Minibinder design against a four helix bundle protein from Xylariales

Target, the Xylariales four helix bundle protein: MTSQTDLIVLIIRDFEENRRQFHTITGHSWRRRPSAEIAAIADGLNECLTFTRSGMEKPTSAAEYEMVEGMVDELEHMYYQAMNAWMRKTRIEYQLMLRIREIQHV

Starting minibinder: MSEEERKEYLEEFIENLKEMVKDILPDAPPEEQIKAVKELVKEFNKLVPGDGFSNLVEFMEKLLEIFEKYEEEKE

All structures and effects on binding described here come from computation, and none has been measured.

Design 1 makes the replacements M20L, D23F and I24V in the binder's first helix. M20 rests on target M87, T90, R91 and Y94, D23 forms a salt bridge with R91 and a hydrogen bond with Q95, and I24 touches Y94. The set is predicted to be beneficial and becomes the working design. L20 keeps target R91 and Y94, V24 keeps Y94, and F23 covers Y94, Q95 and L98. Covering this largely nonpolar patch may outweigh the lost polar bonds, though no replacement is isolated.

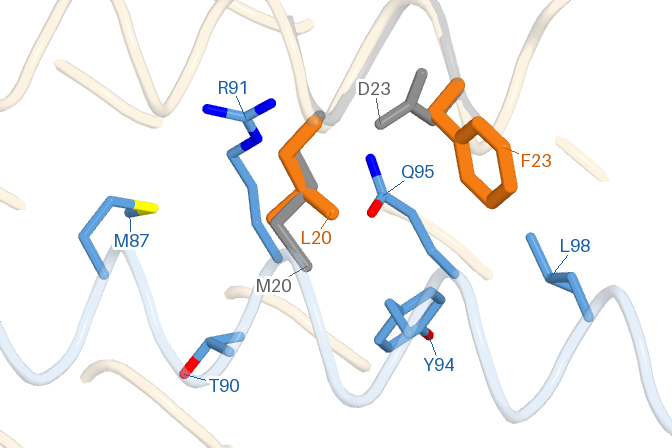
M20L and D23F near target R91, Y94, Q95 and L98, with old side chains gray, new ones orange and target residues blue. Here and below, any dashes link polar atoms that lie close in one sampled model; the text goes by what most predictions agree on, which may be fewer bonds.

Design 2 tries N16W and V24L. N16 contacts target M87 and hydrogen bonds to R91, while V24 meets Y94. This is expected to be a much weaker binder than the working design. W16 reaches target W86, M87 and T90, and L24 stays on Y94, but binder Y9 loses its hydrogen bonds to target H77 and Q81. Accommodating the indole may disturb the helix further along.

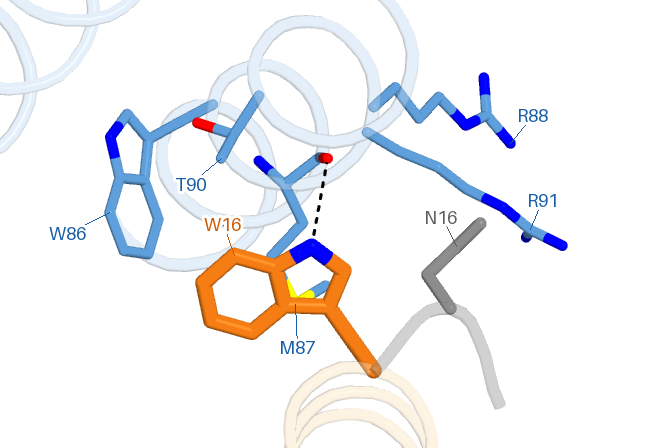
N16W beside target W86, M87, T90 and R91.

Design 3 combines E19D, L20F and, in helix 3, F67M. E19 lies against target R91, L20 against R91 and Y94, and F67 against Y94. The combination is predicted to weaken binding. F20 adds target M87, but D19 only grazes R91 and M67 finds no steady partner. The binder shifts, taking its F23 off target Q95 and L98, which may cost more than the new ring gains.

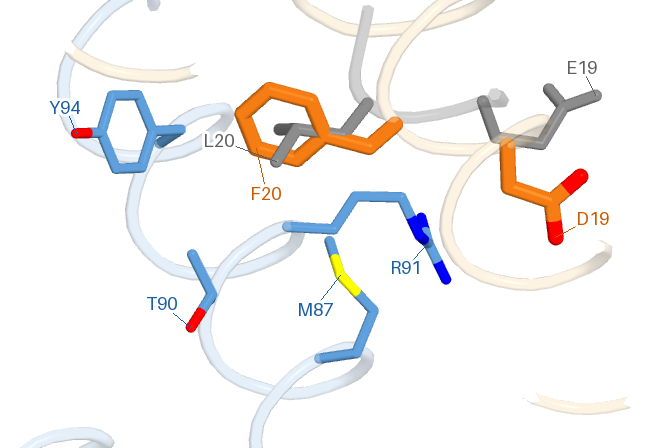
L20F and E19D with target M87, T90, R91 and Y94.

Design 4 introduces E12Y, F23V and M60I. E12 touches target N84 and pairs with R88, F23 covers Y94, Q95 and L98, and M60 in helix 3 meets W86. These are predicted to be severely damaging. No reliable bound arrangement emerges, so removal of the salt bridge and shrinkage at position 23 are only possible causes.

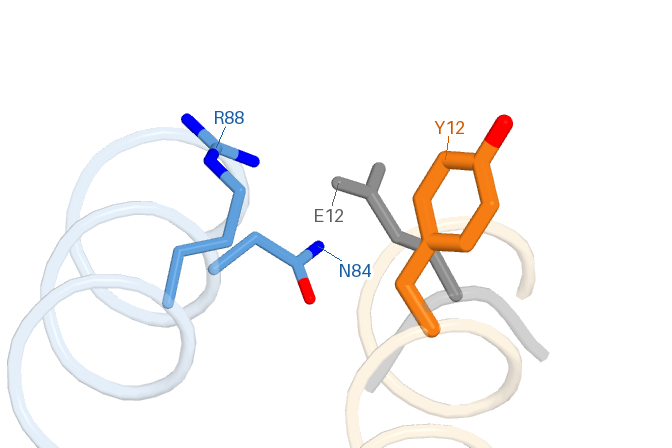
E12Y laid onto the working design's pose, near target N84 and R88.

Design 5 carries Y9D and P49Q. Y9 hydrogen bonds to target H77, Q81 and N84 and lies on Y80, while the loop residue P49 contacts target R53, Y79 and Y80. The pair is predicted to be strongly deleterious, and the binder cannot be placed with confidence. Both replacements swap a ring for a polar chain, plausibly a poor match for this aromatic surface.

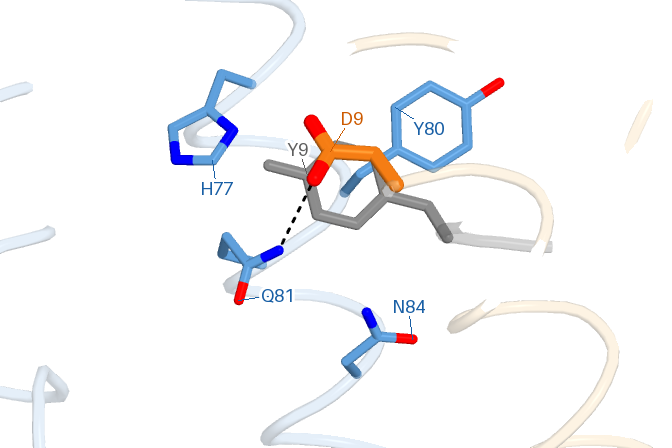
Y9D with target H77, Y80, Q81 and N84.

Design 6 makes L10F, L17M and E19D in helix 1, where the old residues touch target Y80, M87 and R91 respectively. It is expected to be a weaker binder. F10 stays on Y80, but M17 and D19 hardly reach their partners. As in design 3, aspartate may be too short to lie along the arginine.

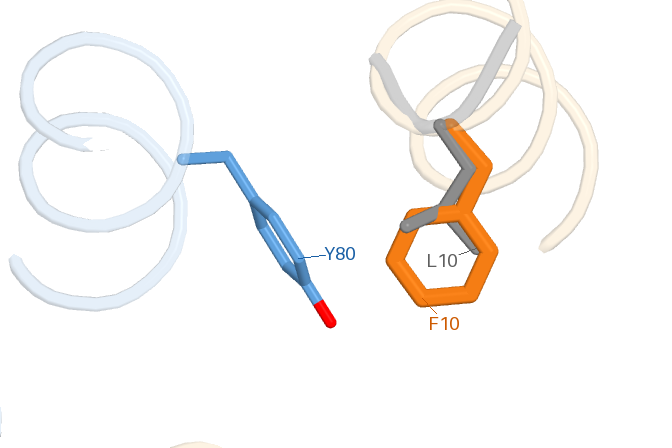
L10F next to target Y80.

Design 7 pairs E5K with F23M, toward opposite ends of helix 1. E5 sits against target H77, and F23 against Y94, Q95 and L98. The pair is predicted to strengthen binding and is carried into the working design. Both new residues keep the same partners, so contacts do not explain the gain. Lysine might suit the nearby acidic target residues D73 and E76, and flexible methionine might fit its patch more easily.

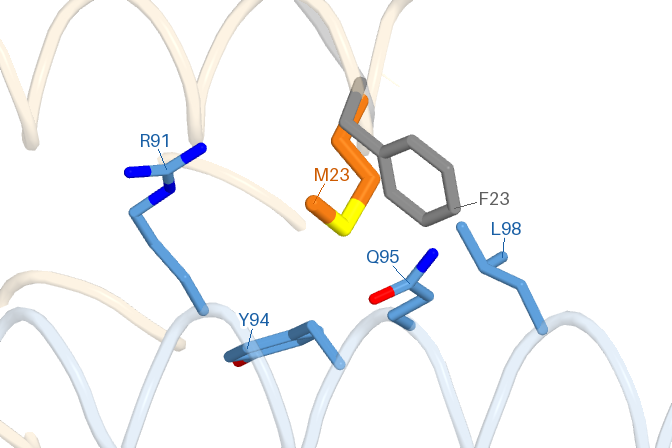
F23M among target R91, Y94, Q95 and L98.

Design 8 brings in M1N, E12Y and L20D. M1 contacts target D73, E76, H77 and Y80, E12 bridges to R88, and L20 rests on R91 and Y94. Binding is predicted to weaken greatly, with no dependable pose. Burying a charge at position 20 could be costly, and E12Y again removes the acid facing target R88.

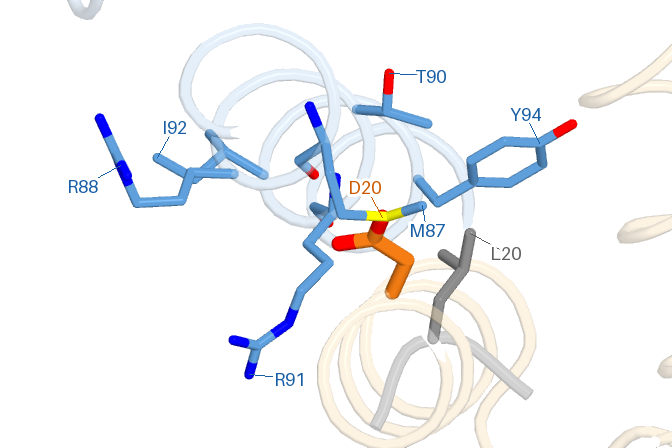
L20D laid onto the working design's pose, near target M87, R91 and Y94.

Design 9 tests G50N and L63F. The loop residue G50 makes backbone hydrogen bonds to target N46 and T50, and L63 in helix 3 brushes W86. The result is predicted to be deleterious. N50 bonds to target R53 instead, F63 has no stable contact, and binder V57 leaves target A39 and D43. The new bond may not repay those lost.

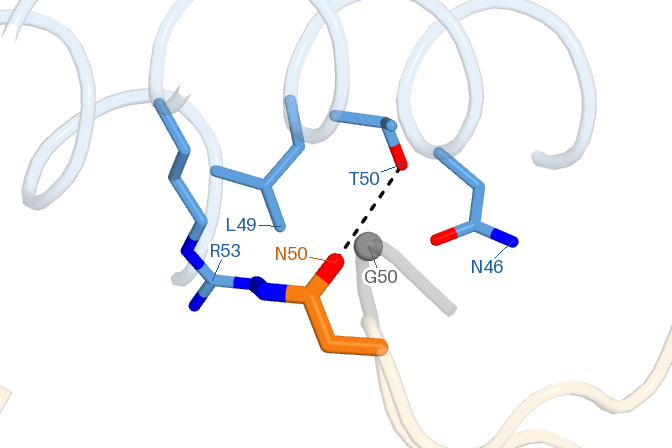
G50N with target N46, L49, T50 and R53.

Design 10 contains F13W, L20F and S54M. F13 nestles against target M83, W86 and M87, L20 meets R91 and Y94, and the loop's S54 skims N46. Together they are predicted to be highly damaging. F20 adds target M87 and T90 and M54 makes a backbone hydrogen bond to Y79, but W13 loses W86 and binder M23 loses L98. The enlarged rings may keep helix 1 from seating evenly.

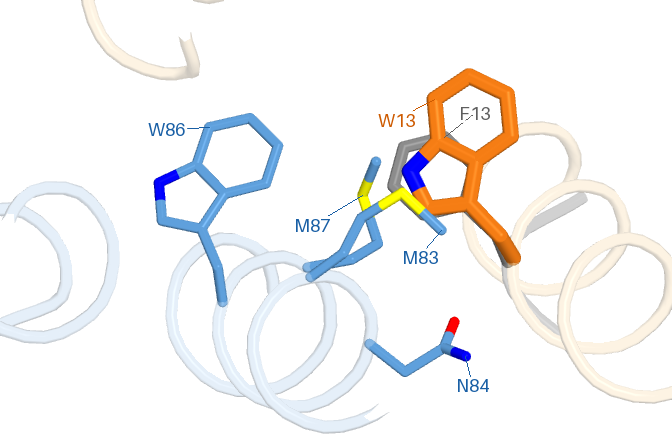
F13W facing target M83, N84, W86 and M87.

Design 11 makes N55M and L63K. The loop residue N55 leans on target D43, and L63 lightly touches W86. A far weaker binder is expected. Neither new side chain holds a contact, the pose moves, and binder L56 comes away from target A39 and D43. Asparagine may help start helix 3, and lysine may sit poorly in a nonpolar position.

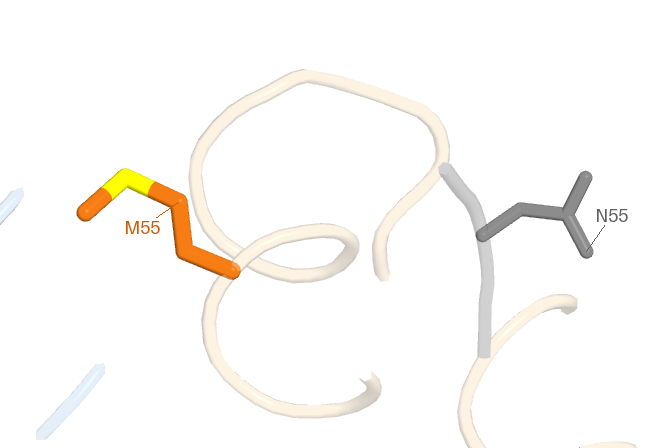
N55M with the earlier binder laid onto the new pose, and no target residue near enough to draw.

Design 12 combines N16D, L17V and N55G. N16 hydrogen bonds to target R91, both it and L17 touch M87, and N55 meets D43. This set is predicted to weaken binding sharply. D16 gains a salt bridge with target R91 and V17 keeps M87, but G55 makes no steady contact and binder L56 loses its bond to D43. The smaller residues at 17 and 55 may loosen the binder enough to mask a useful charge pair.

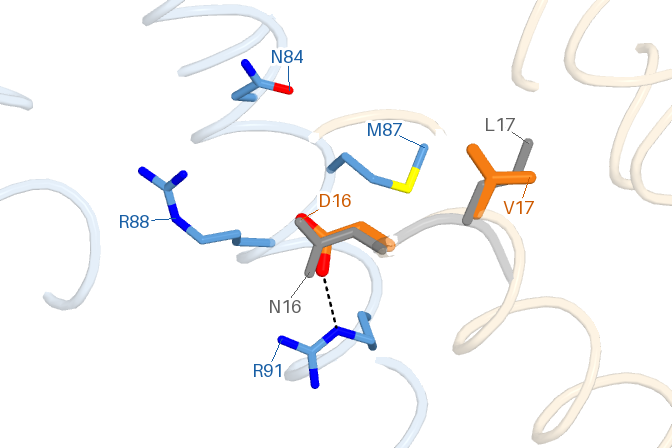
N16D and L17V near target N84, M87, R88 and R91.

Design 13 tries F13L, D51H and F59Y. F13 contacts target M83, W86 and M87, the loop's D51 grazes N46 and T50, and F59 in helix 3 lies on W86. The effect is predicted to be strongly deleterious. In a shifted pose, L13 touches target M83 and N84 only, while H51 and Y59 lack lasting contacts. Poorer coverage of target W86 and M87 is a likely contributor.

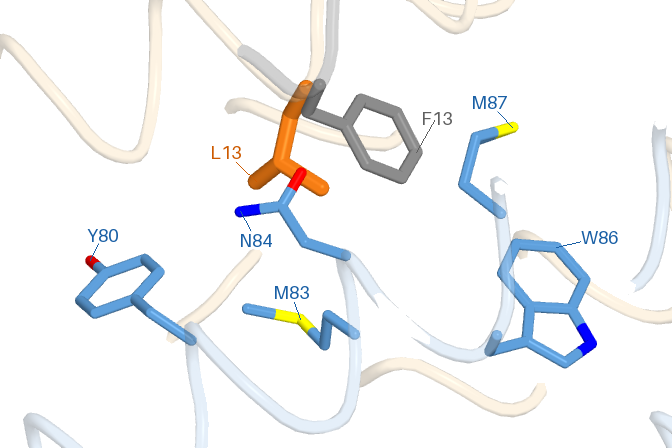
F13L with target M83, N84, W86 and M87.

Design 14 introduces R6F, L56I and F67W. R6 lies on target Y80, L56 touches A39, M83 and W86 with a backbone hydrogen bond to D43, and F67 now has no steady partner. These are predicted to be very damaging. F6 and I56 keep their packing and W67 stays unengaged, but the D43 bond goes, and binder L10 and F13 lose packing. Added bulk may distort the binder, though the contacts do not settle the cause.

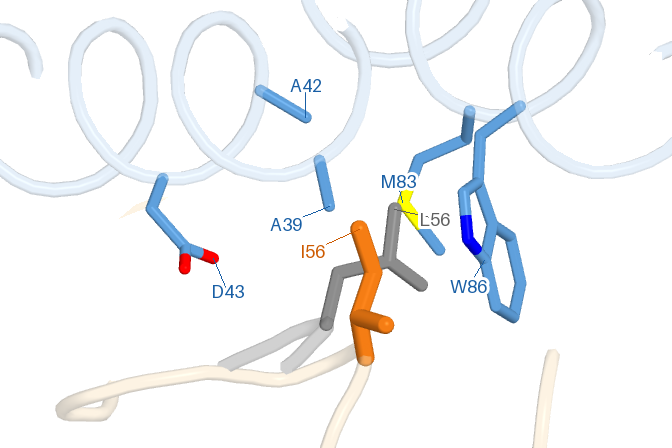
L56I among target A39, D43, M83 and W86.

Design 15 pairs Y9T with N16M. Y9 engages target H77, Y80, Q81 and N84, and N16 engages M87 and R91. The variant is expected to be a much weaker binder, and its placement is uncertain. Threonine probably cannot match tyrosine's reach, and methionine is a poor hydrogen bond partner for arginine.

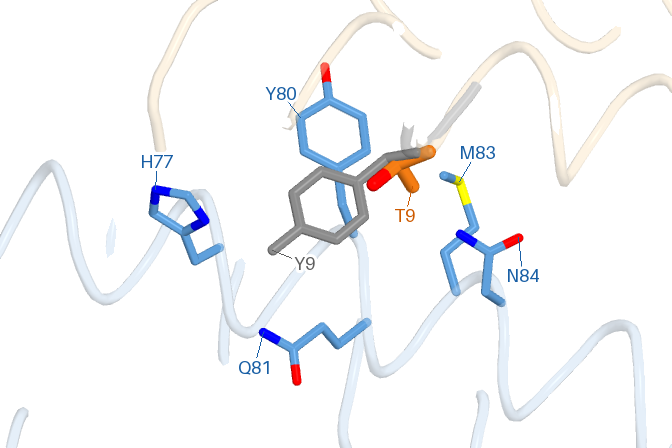
Y9T laid onto the working design's pose, near target H77, Y80, Q81 and N84.

Design 16 makes L20F and G50H. L20 touches target R91 and Y94, and G50 bonds through its backbone to N46 and T50. The pair is predicted to be about neutral, so the working design stays. F20 adds target M87 and T90, while H50 has no consistent contact. Gain and loss may cancel, which suggests that L20F need not be the cause of the setbacks in designs 3 and 10.

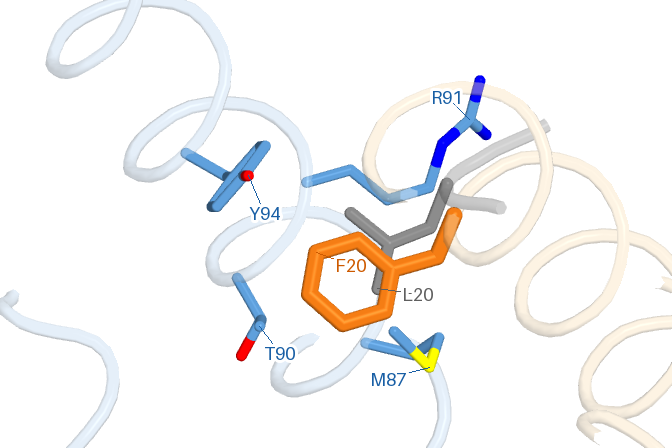
L20F against target M87, T90, R91 and Y94.

Design 17 combines N16D, F44Y and L56P. N16 contacts target M87 and R91, F44 in helix 2 touches M83, and L56 meets A39, D43, M83 and W86. The set is predicted to be advantageous and becomes the working design. D16 forms salt bridges with target R88 and R91, Y44 keeps M83, and P56 settles on N46, Y79 and M83. Charge pairing may help, as may proline's fit at the start of a helix, but neither is isolated. Binder L10 loses target Y80 and F13 loses W86, so those contacts appear dispensable.

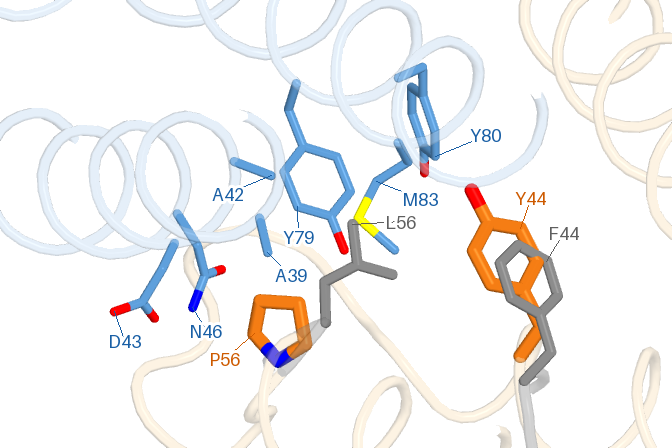
L56P and F44Y near target A39, D43, N46, Y79 and M83.

Design 17 is the best overall and is expected to be a far stronger binder than the start, with a confidently modelled interface. Its net replacements are E5K, N16D, M20L, D23M, I24V, F44Y and L56P.

Final sequence: MSEEKRKEYLEEFIEDLKELVKMVLPDAPPEEQIKAVKELVKEYNKLVPGDGFSNPVEFMEKLLEIFEKYEEEKE

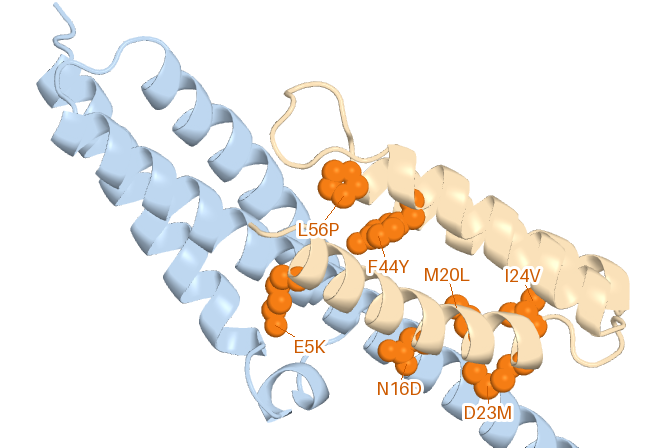
The final complex, with the target pale blue, the binder pale orange and side chains that differ from the start as orange spheres.

The predictions favor a binder whose first helix follows the target from H77 to L98, although replacements always come in groups and single-position preferences remain inferences. Binder position 9 favors tyrosine against target H77, Y80 and Q81, and position 13 phenylalanine against M83 and M87. Acids at 12 and 16 complement target R88 and R91, with the longer glutamate preferred at 19. Nonpolar residues at 20, 23 and 24 cover the area around target Y94 and L98. Beyond that helix, binder P49, G50 and P56 fit against target N46, T50 and Y79, while M60 covers W86.

The predictions disfavor designs that shorten binder Y9 or E19, put tyrosine at 12, resize F13, or place a large nonpolar residue at 16 or a charge at 20. Those replacing binder L17, N55 or L63 also fare poorly. Larger aromatic rings can add contacts without improving predicted binding, so matching local charge and shape appears to matter more than adding bulk.